# Side-chain changes in a minibinder against a NIPSNAP family protein

An exposed glutamate, with an arginine beside it, marks a largely helical site on a NIPSNAP family protein from Actinomycetes. Beyond this charged pair lies a nonpolar stretch of leucine, valine and alanines. A 68-residue minibinder is modelled against this surface. All structures and effects on binding come from computation, not from experiment.

Target sequence: MSSYELRIYDAVPGRMADLCSRFREHTLELFTEHGIESLGYWVDAQDANRLVYLLRHSDAEASWASFKDDERWLAVKAASEQSGPLTTGITSMFLTPTAFSSMQ

Starting binder sequence: SEIVEKLEKVIEKAKEEGEPKWARLATVLLKYFKGAEMTEEEKKIIERLAKSGLLDIALKVVIAAYNR

Predicted complex (target, then binder):
């Protein structure tokens, strides 16, 4: 059964480009390999430092556990944050579709 | 070699600090650079890192943890 997850990354001022590069160059592919489907990635129209994205999971707990344990992710995250964190906050919200949603 | 000595220190420190993921990564890198025998799971880790172009990055970040 599919579940959806809305995620919000608040980038440290000056680090948004690095955050986006990490997603583009590494995270999206790793998500796919771990069964995490990317549905879309957006920047908040009122806050250029806020990345918003939507994921679909068949098994979110298993997918996140395997993703977080991946040696490639461990290396990439550490490398990207050697000069300090990329984000000041991360929000996660798990969602189920309503009957009127086109995504089921 | 200097890389091997650094990796051995990383493994010891990661185990002391309760960081099993870092200890595992450092151990696999150590075996790879020494040419030591590796399990199939360890070989797969190296293969994934190499295919993704992340082998040098992984070595750098693991060693940097103990060169500060």
């Amino acid at each position: 059964m599919s579940s959806y997850e809305l995620r919000i990354y608040d980038a440290v001022p000056g680090r948004m480009a690095d955050l986006c590069s990490r997603f583009r160059e590494h995270t999206l592919e790793l998500f796919t390999e771990h069964g995490i489907e990317s549905l879309g990635y957006w920047v908040d129209a009122q806050d250029a430092n806020r990345l918003v994205y939507l994921l679909r999971h068949s098994d979110a707990e298993a997918s996140w556990a395997s993703f977080k344990d991946d040696e490639r992710w461990l290396a990439v995250k550490a490398a990207s944050e050697q000069s300090g964190p990329l984000t000041t906050g991360i929000t996660s919200m798990f969602l189920t579709p309503t009957a009127f949603s086109s995504m089921q | 070699s200097e890389i091997v000595e650094k990796l051995e220190k990383v493994i010891e420190k990661a185990k002391e600090e309760g960081e099993p993921k870092w200890a595992r990564l450092a151990t696999v890198l150590l075996k790879y650079f020494k040419g030591a025998e590796m399990t199939e799971e360890e070989k797969k880790i190296i293969e994934r890192l190499a295919k993704s172009g992340l082998l040098d990055i992984a070595l750098k970040v693991v060693i940097a943890a103990y060169n500060r």

Helices 2 and 3 of the binder face the target's charged Asp69, Glu71 and Arg72, while helix 4 lies along target Val76, Ala75, Ala78 and Ala79. Each mutant is built on and compared with the reference, the best design up to that point. All changes are in the binder.

## Leucine 25 to asparagine, leucine 54 to aspartate, valine 61 to isoleucine

In the starting binder, Leu25 packs against target Glu71 and Leu74, Leu54 against Arg72 and Val76, and Val61 against Ala75, Ala78 and Ala79. The mutant's predicted grip on the target is far looser, and the reference stands. No reliable complex emerges. Making two packing leucines polar probably removes nonpolar contact, although the three changes cannot be separated.

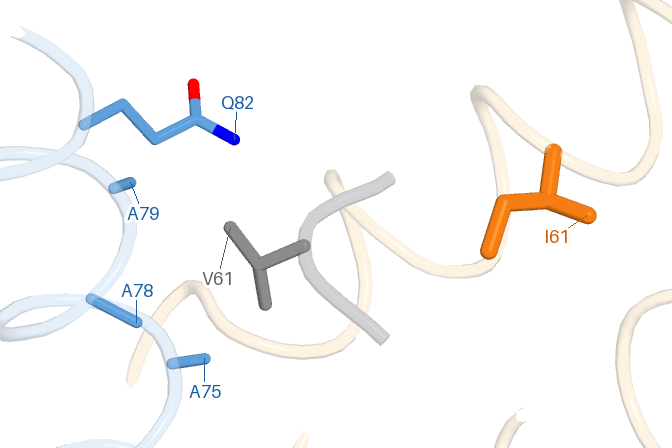
Valine 61 to isoleucine, overlaid on the reference pose near target Ala75, Ala78, Ala79 and Gln82, with the old side chain gray, the new one orange and target residues blue. Each close-up shows one of several predicted models, with close polar atoms joined by dashes; the description keeps to bonds found in a majority of the models.

## Leucine 25 to arginine

This single change places a positive charge in helix 2, where Leu25 touches target Glu71 and Leu74. Relative to the reference, predicted binding deteriorates sharply, and the change is dropped. The binder has no dependable placement. Although arginine could in principle pair with Glu71, the position seems to need leucine's compact nonpolar shape.

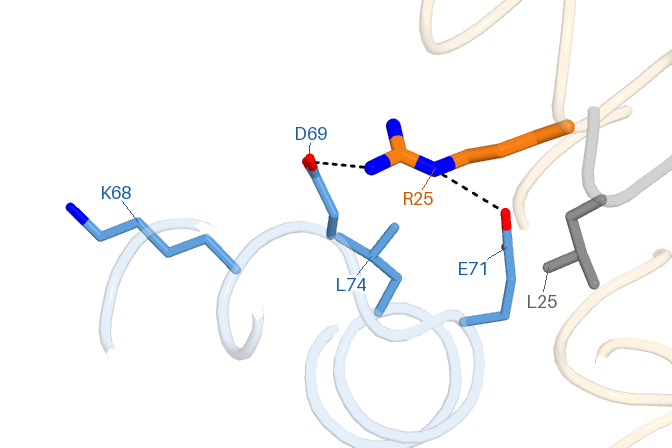
Leucine 25 to arginine, with target Lys68, Asp69, Glu71 and Leu74.

## Arginine 24 to tyrosine, arginine 48 to tryptophan

Binder Arg24 forms salt bridges with target Asp69 and Glu71 and hydrogen-bonds to the Asp69 backbone. Binder Arg48 also pairs with Glu71, and rests against target Arg72 despite their like charges. The computed effect on binding is strongly negative, so both arginines stay. The mutant's position on the target is uncertain, plausibly because neutral aromatic rings cannot replace the salt bridges.

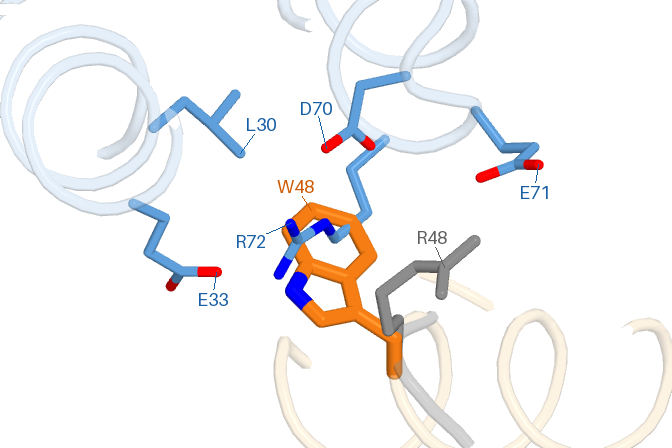
Arginine 48 to tryptophan, overlaid on the reference pose near target Asp70, Glu71 and Arg72.

## Alanine 65 to isoleucine

Ala65, in binder helix 4, makes no steady contact with the target. The mutant's predicted grip is tighter, and it becomes the reference. Ile65 has no steady contact either, so the contacts do not explain the gain.

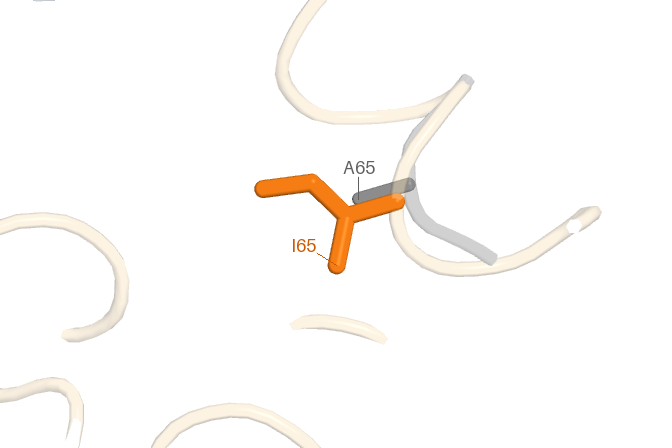
Alanine 65 to isoleucine, with no target residue near enough to be drawn.

## Tryptophan 22 to methionine, leucine 25 to asparagine, valine 61 to leucine

In this reference, binder Trp22 covers target Leu74 and Ala78, Leu25 touches Glu71, and Val61 meets Ala75, Ala78, Ala79 and Gln82. Predicted binding deteriorates greatly, and none of the changes is kept. No credible arrangement is found. Losing both the broad indole ring and Leu25 may strip helix 2 of its packing surface, though the change at 61 could also contribute.

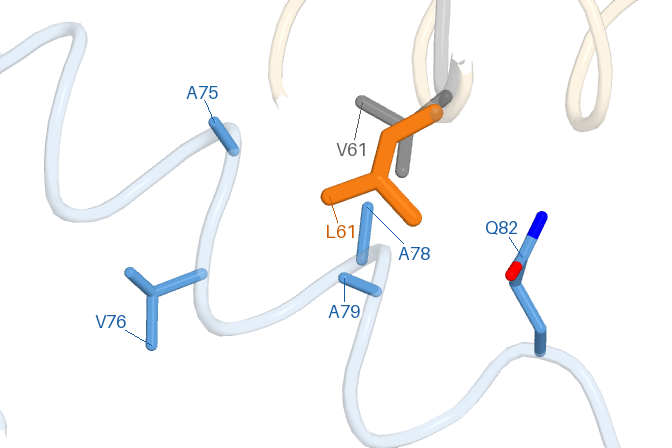
Valine 61 to leucine, overlaid on the reference pose near target Ala75, Ala78, Ala79 and Gln82.

## Arginine 48 to glutamine

This change removes the charge of binder Arg48, which pairs with target Glu71 while lying against Arg72. Its modelled effect on binding is strongly negative, and the arginine is retained. The complex is no longer well defined. The salt bridge and the long side chain's packing apparently outweigh any repulsion from Arg72.

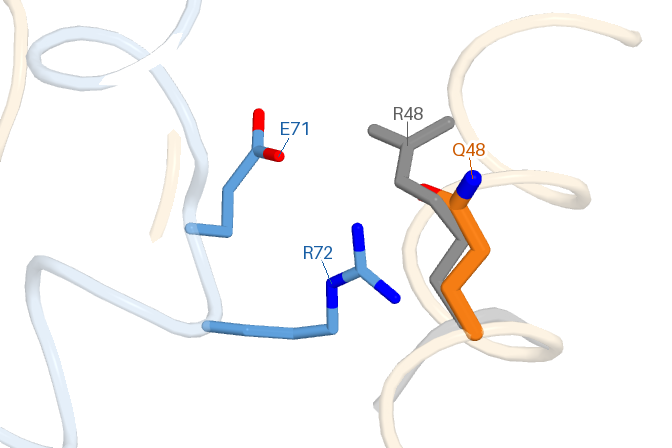
Arginine 48 to glutamine, overlaid on the reference pose beside target Glu71 and Arg72.

## Isoleucine 57 to glutamine, tyrosine 66 to phenylalanine

Binder Ile57 only grazes target Ala75 and Ala79, and Tyr66 has no steady contact. The mutant's predicted grip is tighter, and both changes enter the reference. Gln57 packs against target Ala79, while Phe66 stays off the interface. A longer side chain that does not branch next to the backbone may reach the target more easily, but neither change is tested alone.

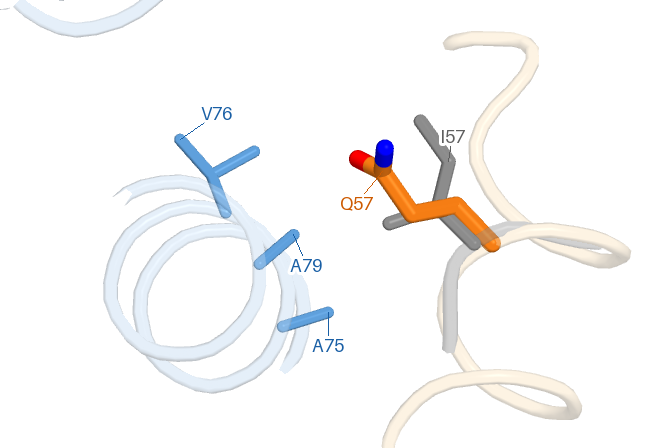
Isoleucine 57 to glutamine, with target Ala75, Val76 and Ala79.

## Valine 61 to isoleucine, alanine 64 to valine

Binder Val61 now contacts target Ala78 and Ala79, and Ala64 brushes Gln82. Predicted binding is essentially unchanged, so the reference stays. Ile61 adds contacts with target Ala75 and Gln82, and Val64 settles against Gln82. This end of the site appears to tolerate a little more bulk without rewarding it.

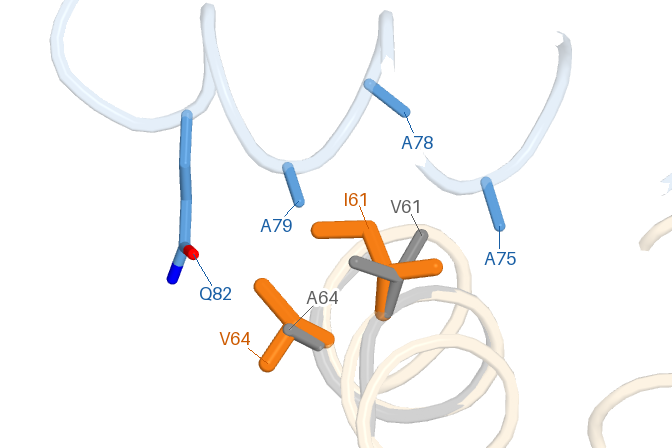
Valine 61 to isoleucine and alanine 64 to valine, with target Ala75, Ala78, Ala79 and Gln82.

## Lysine 21 to isoleucine, leucine 49 to phenylalanine, leucine 54 to isoleucine

Binder Lys21 forms a salt bridge with target Asp69, Leu49 rests on Arg72, and Leu54 spans Arg72 and Val76. The computed effect on binding is strongly negative, and the mutant is set aside.

Ile21 touches target Asp69 and Leu74, Phe49 spreads over Glu71, Arg72 and Ala75, and Ile54 keeps only Arg72. Binder Ile45 loses its contact with Glu71, and Arg48 its salt bridge. The ring may crowd these neighbours, and the added packing seems a poor trade for two lost charge pairs.

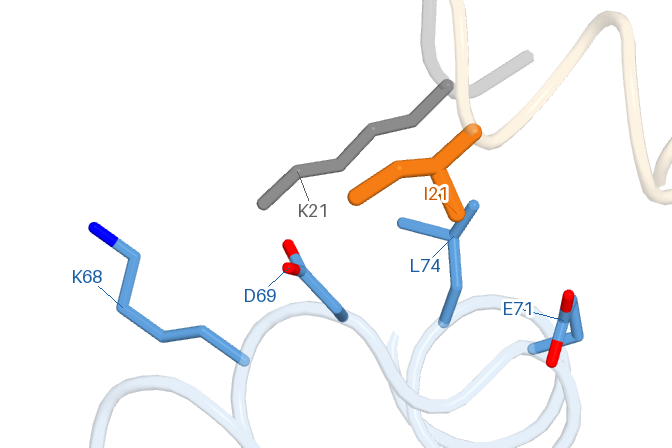
Lysine 21 to isoleucine, with target Lys68, Asp69, Glu71 and Leu74.

## Leucine 54 to tyrosine, alanine 58 to serine, valine 61 to threonine

Along binder helix 4, Leu54 contacts target Arg72 and Val76, Ala58 skims Ala75, and Val61 contacts Ala78 and Ala79. The mutant's predicted grip is much looser, and the reference stands.

Tyr54 keeps the leucine's partners and adds packing and a hydrogen bond to target His26, while Ser58 still skims Ala75. Thr61 touches only Ala75, and binder Gln57 leaves Ala79. The new hydrogen bond apparently cannot offset the poorer coverage of the target's alanines.

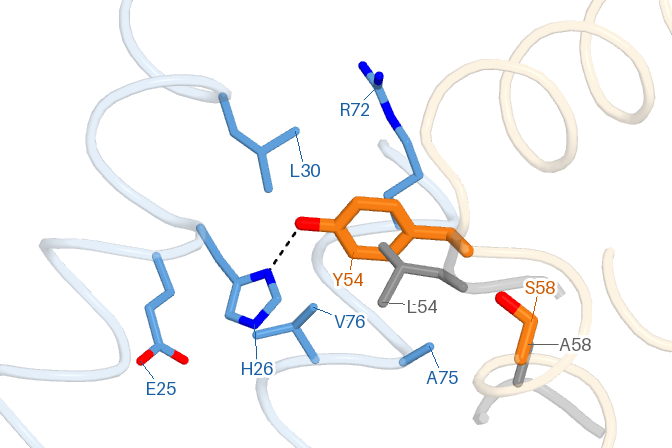
Leucine 54 to tyrosine and alanine 58 to serine, with target His26, Arg72, Ala75 and Val76.

## Leucine 25 to alanine, leucine 49 to phenylalanine

Binder Leu25 lies against target Glu71, and Leu49 against Arg72. Predicted binding deteriorates severely, and both leucines stay. The mutant cannot be placed with confidence. Alanine may leave a gap and phenylalanine may crowd the charged pair, and either could account for the loss.

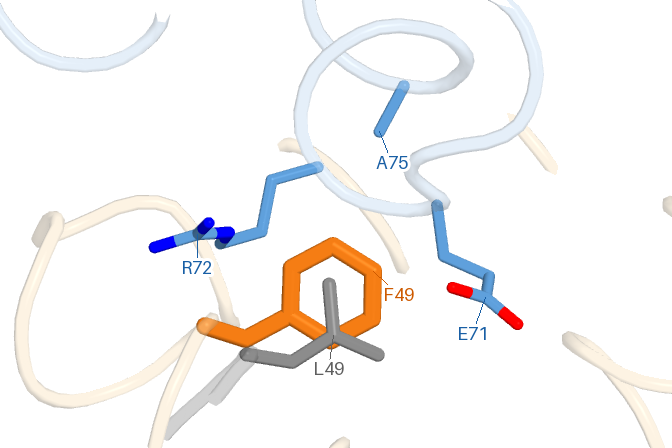
Leucine 49 to phenylalanine, with target Glu71, Arg72 and Ala75.

## Lysine 21 to histidine, isoleucine 45 to asparagine, glutamine 57 to isoleucine

Binder Lys21 pairs with target Asp69, Ile45 packs against Glu71, and Gln57 against Ala79. The modelled effect on binding is strongly negative, and the changes are discarded. No trustworthy complex results. Histidine, shorter and mostly neutral, is unlikely to preserve the salt bridge, but the other two changes may share the blame.

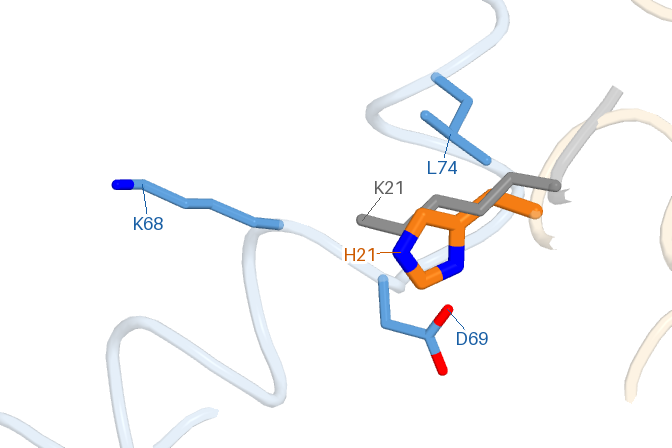
Lysine 21 to histidine, with target Lys68, Asp69 and Leu74.

## Leucine 54 to tyrosine, alanine 58 to arginine, isoleucine 65 to leucine

Binder Leu54 sits on target Arg72 and Val76, while Ala58 and Ile65 lightly touch Ala75 and Ala78, respectively. The mutant's predicted grip is far looser, and the reference is kept. Its orientation on the target is unresolved. Two large side chains one helical turn apart may prevent helix 4 from lying close to the target.

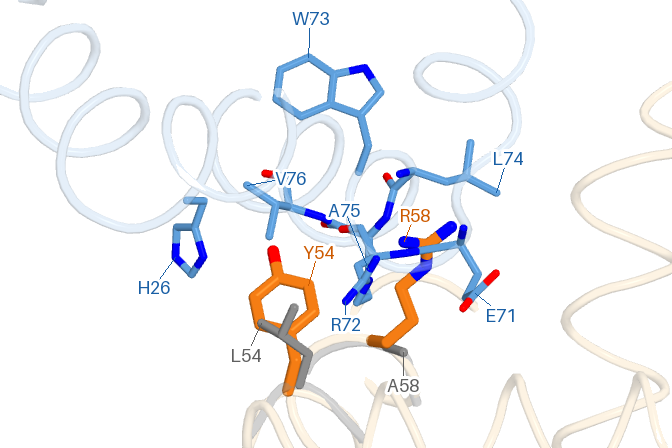
Leucine 54 to tyrosine and alanine 58 to arginine, overlaid on the reference pose near target His26, Arg72, Ala75 and Val76.

## Leucine 54 to glutamine, alanine 64 to glycine

These changes replace binder Leu54, which contacts target Arg72 and Val76, and Ala64, which just reaches Gln82. Predicted binding deteriorates steeply, and neither is adopted. There is no convincing model of the complex. A polar amide probably suits Val76 less well than leucine does, and glycine may also loosen the helix.

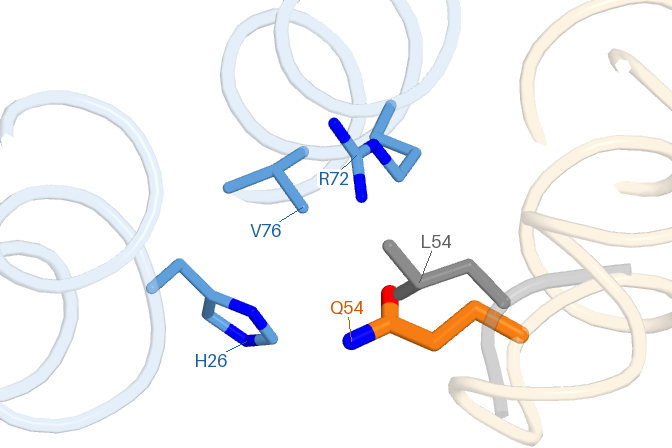
Leucine 54 to glutamine, overlaid on the reference pose near target His26, Arg72 and Val76.

## Isoleucine 45 to alanine, aspartate 56 to glycine, glutamine 57 to leucine

Binder Ile45 touches target Glu71, Asp56 has no steady partner, and Gln57 touches Ala79. The computed effect on binding is positive, and all three changes pass into the reference.

Ala45 still contacts target Glu71, Gly56 makes no steady contact, and Leu57 covers both Val76 and Ala79. Binder Leu25 also regains target Leu74. Leucine at 57 plausibly combines reach with a nonpolar tip suited to this patch, although the gain belongs to the set as a whole.

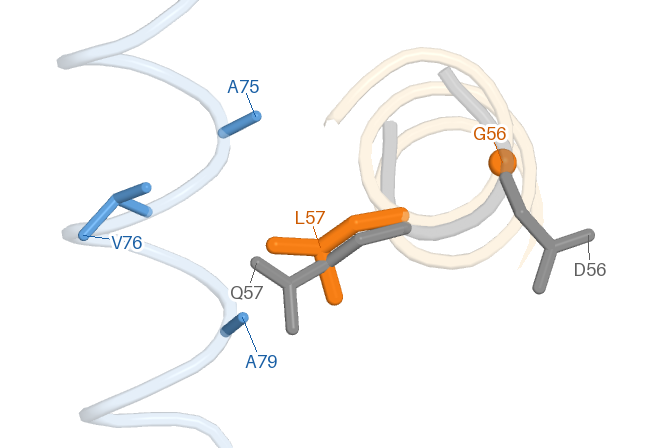
Glutamine 57 to leucine and aspartate 56 to glycine, with target Ala75, Val76 and Ala79.

## Lysine 21 to alanine

Binder Lys21 now hydrogen-bonds to the backbone of target Lys68 as well as pairing with Asp69. The mutant's predicted grip is looser, and the lysine stays. Ala21 makes neither interaction and touches target Leu74 instead. That small nonpolar contact seems insufficient to replace the two polar ones.

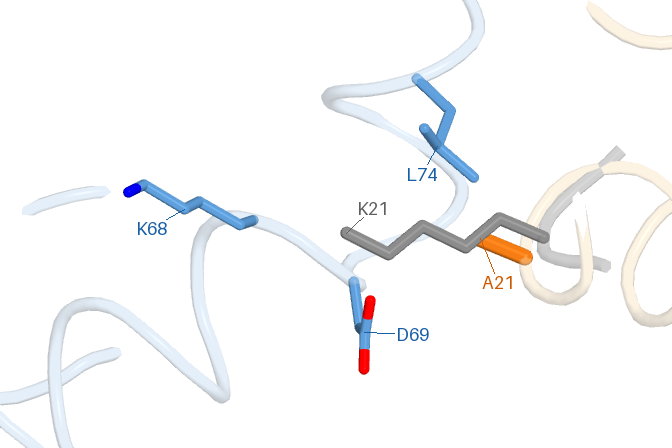
Lysine 21 to alanine, with target Lys68, Asp69 and Leu74.

## Alanine 45 to tyrosine

Ala45, in binder helix 3, sits against target Glu71. Predicted binding deteriorates heavily, and the change is rejected. No well-supported complex is obtained. The position accommodates alanine or isoleucine, but an aromatic ring is probably too large for the space beside Glu71.

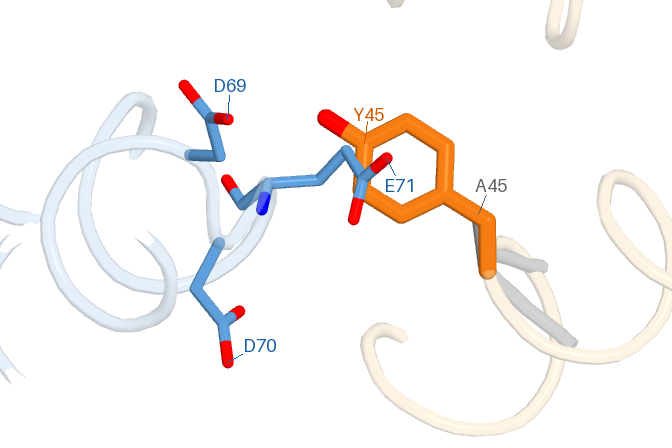
Alanine 45 to tyrosine, overlaid on the reference pose near target Asp69, Asp70 and Glu71.

## The resulting design

The best design overall differs from the start by isoleucine 45 to alanine, aspartate 56 to glycine, isoleucine 57 to leucine, alanine 65 to isoleucine and tyrosine 66 to phenylalanine. Its predicted binding is far better, and its interface is modelled with confidence.

Final binder sequence: SEIVEKLEKVIEKAKEEGEPKWARLATVLLKYFKGAEMTEEEKKAIERLAKSGLLGLALKVVIAIFNR

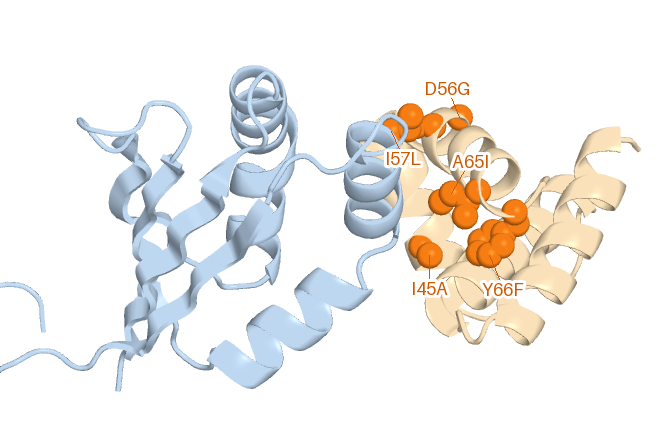
The whole final complex, with the target pale blue, the binder pale orange and side chains that differ from the start as orange spheres.

## What the target wants from a binder

At the charged end of the site, the predictions favor long, positive side chains: binder Lys21 for target Asp69 and the Lys68 backbone, and binder Arg48 for target Glu71. Single changes support both, as they do the nonpolar Leu25, which joins binder Trp22 on target Leu74. Alanine suffices at binder position 45, with Leu49 nearby against target Glu71 and Arg72.

Along the nonpolar stretch, the predictions favor medium-sized aliphatic residues: binder Leu54 on target Arg72 and Val76, Leu57 on Val76 and Ala79, and valine or isoleucine at 61 over the alanines. This evidence comes from combined changes. Isoleucine at binder position 65 is also favored, for reasons the contacts do not reveal.

The predictions disfavor removing the charge at binder position 21 or 48, placing arginine at 25, and placing tyrosine at 45. Mutants with polar residues at 25, 54 or 61, or with large ones at 49 or 58, also fare poorly, though mostly alongside other changes. Extra contacts alone do not improve predicted binding, particularly when they come at the cost of salt bridges or packing on the target's alanines.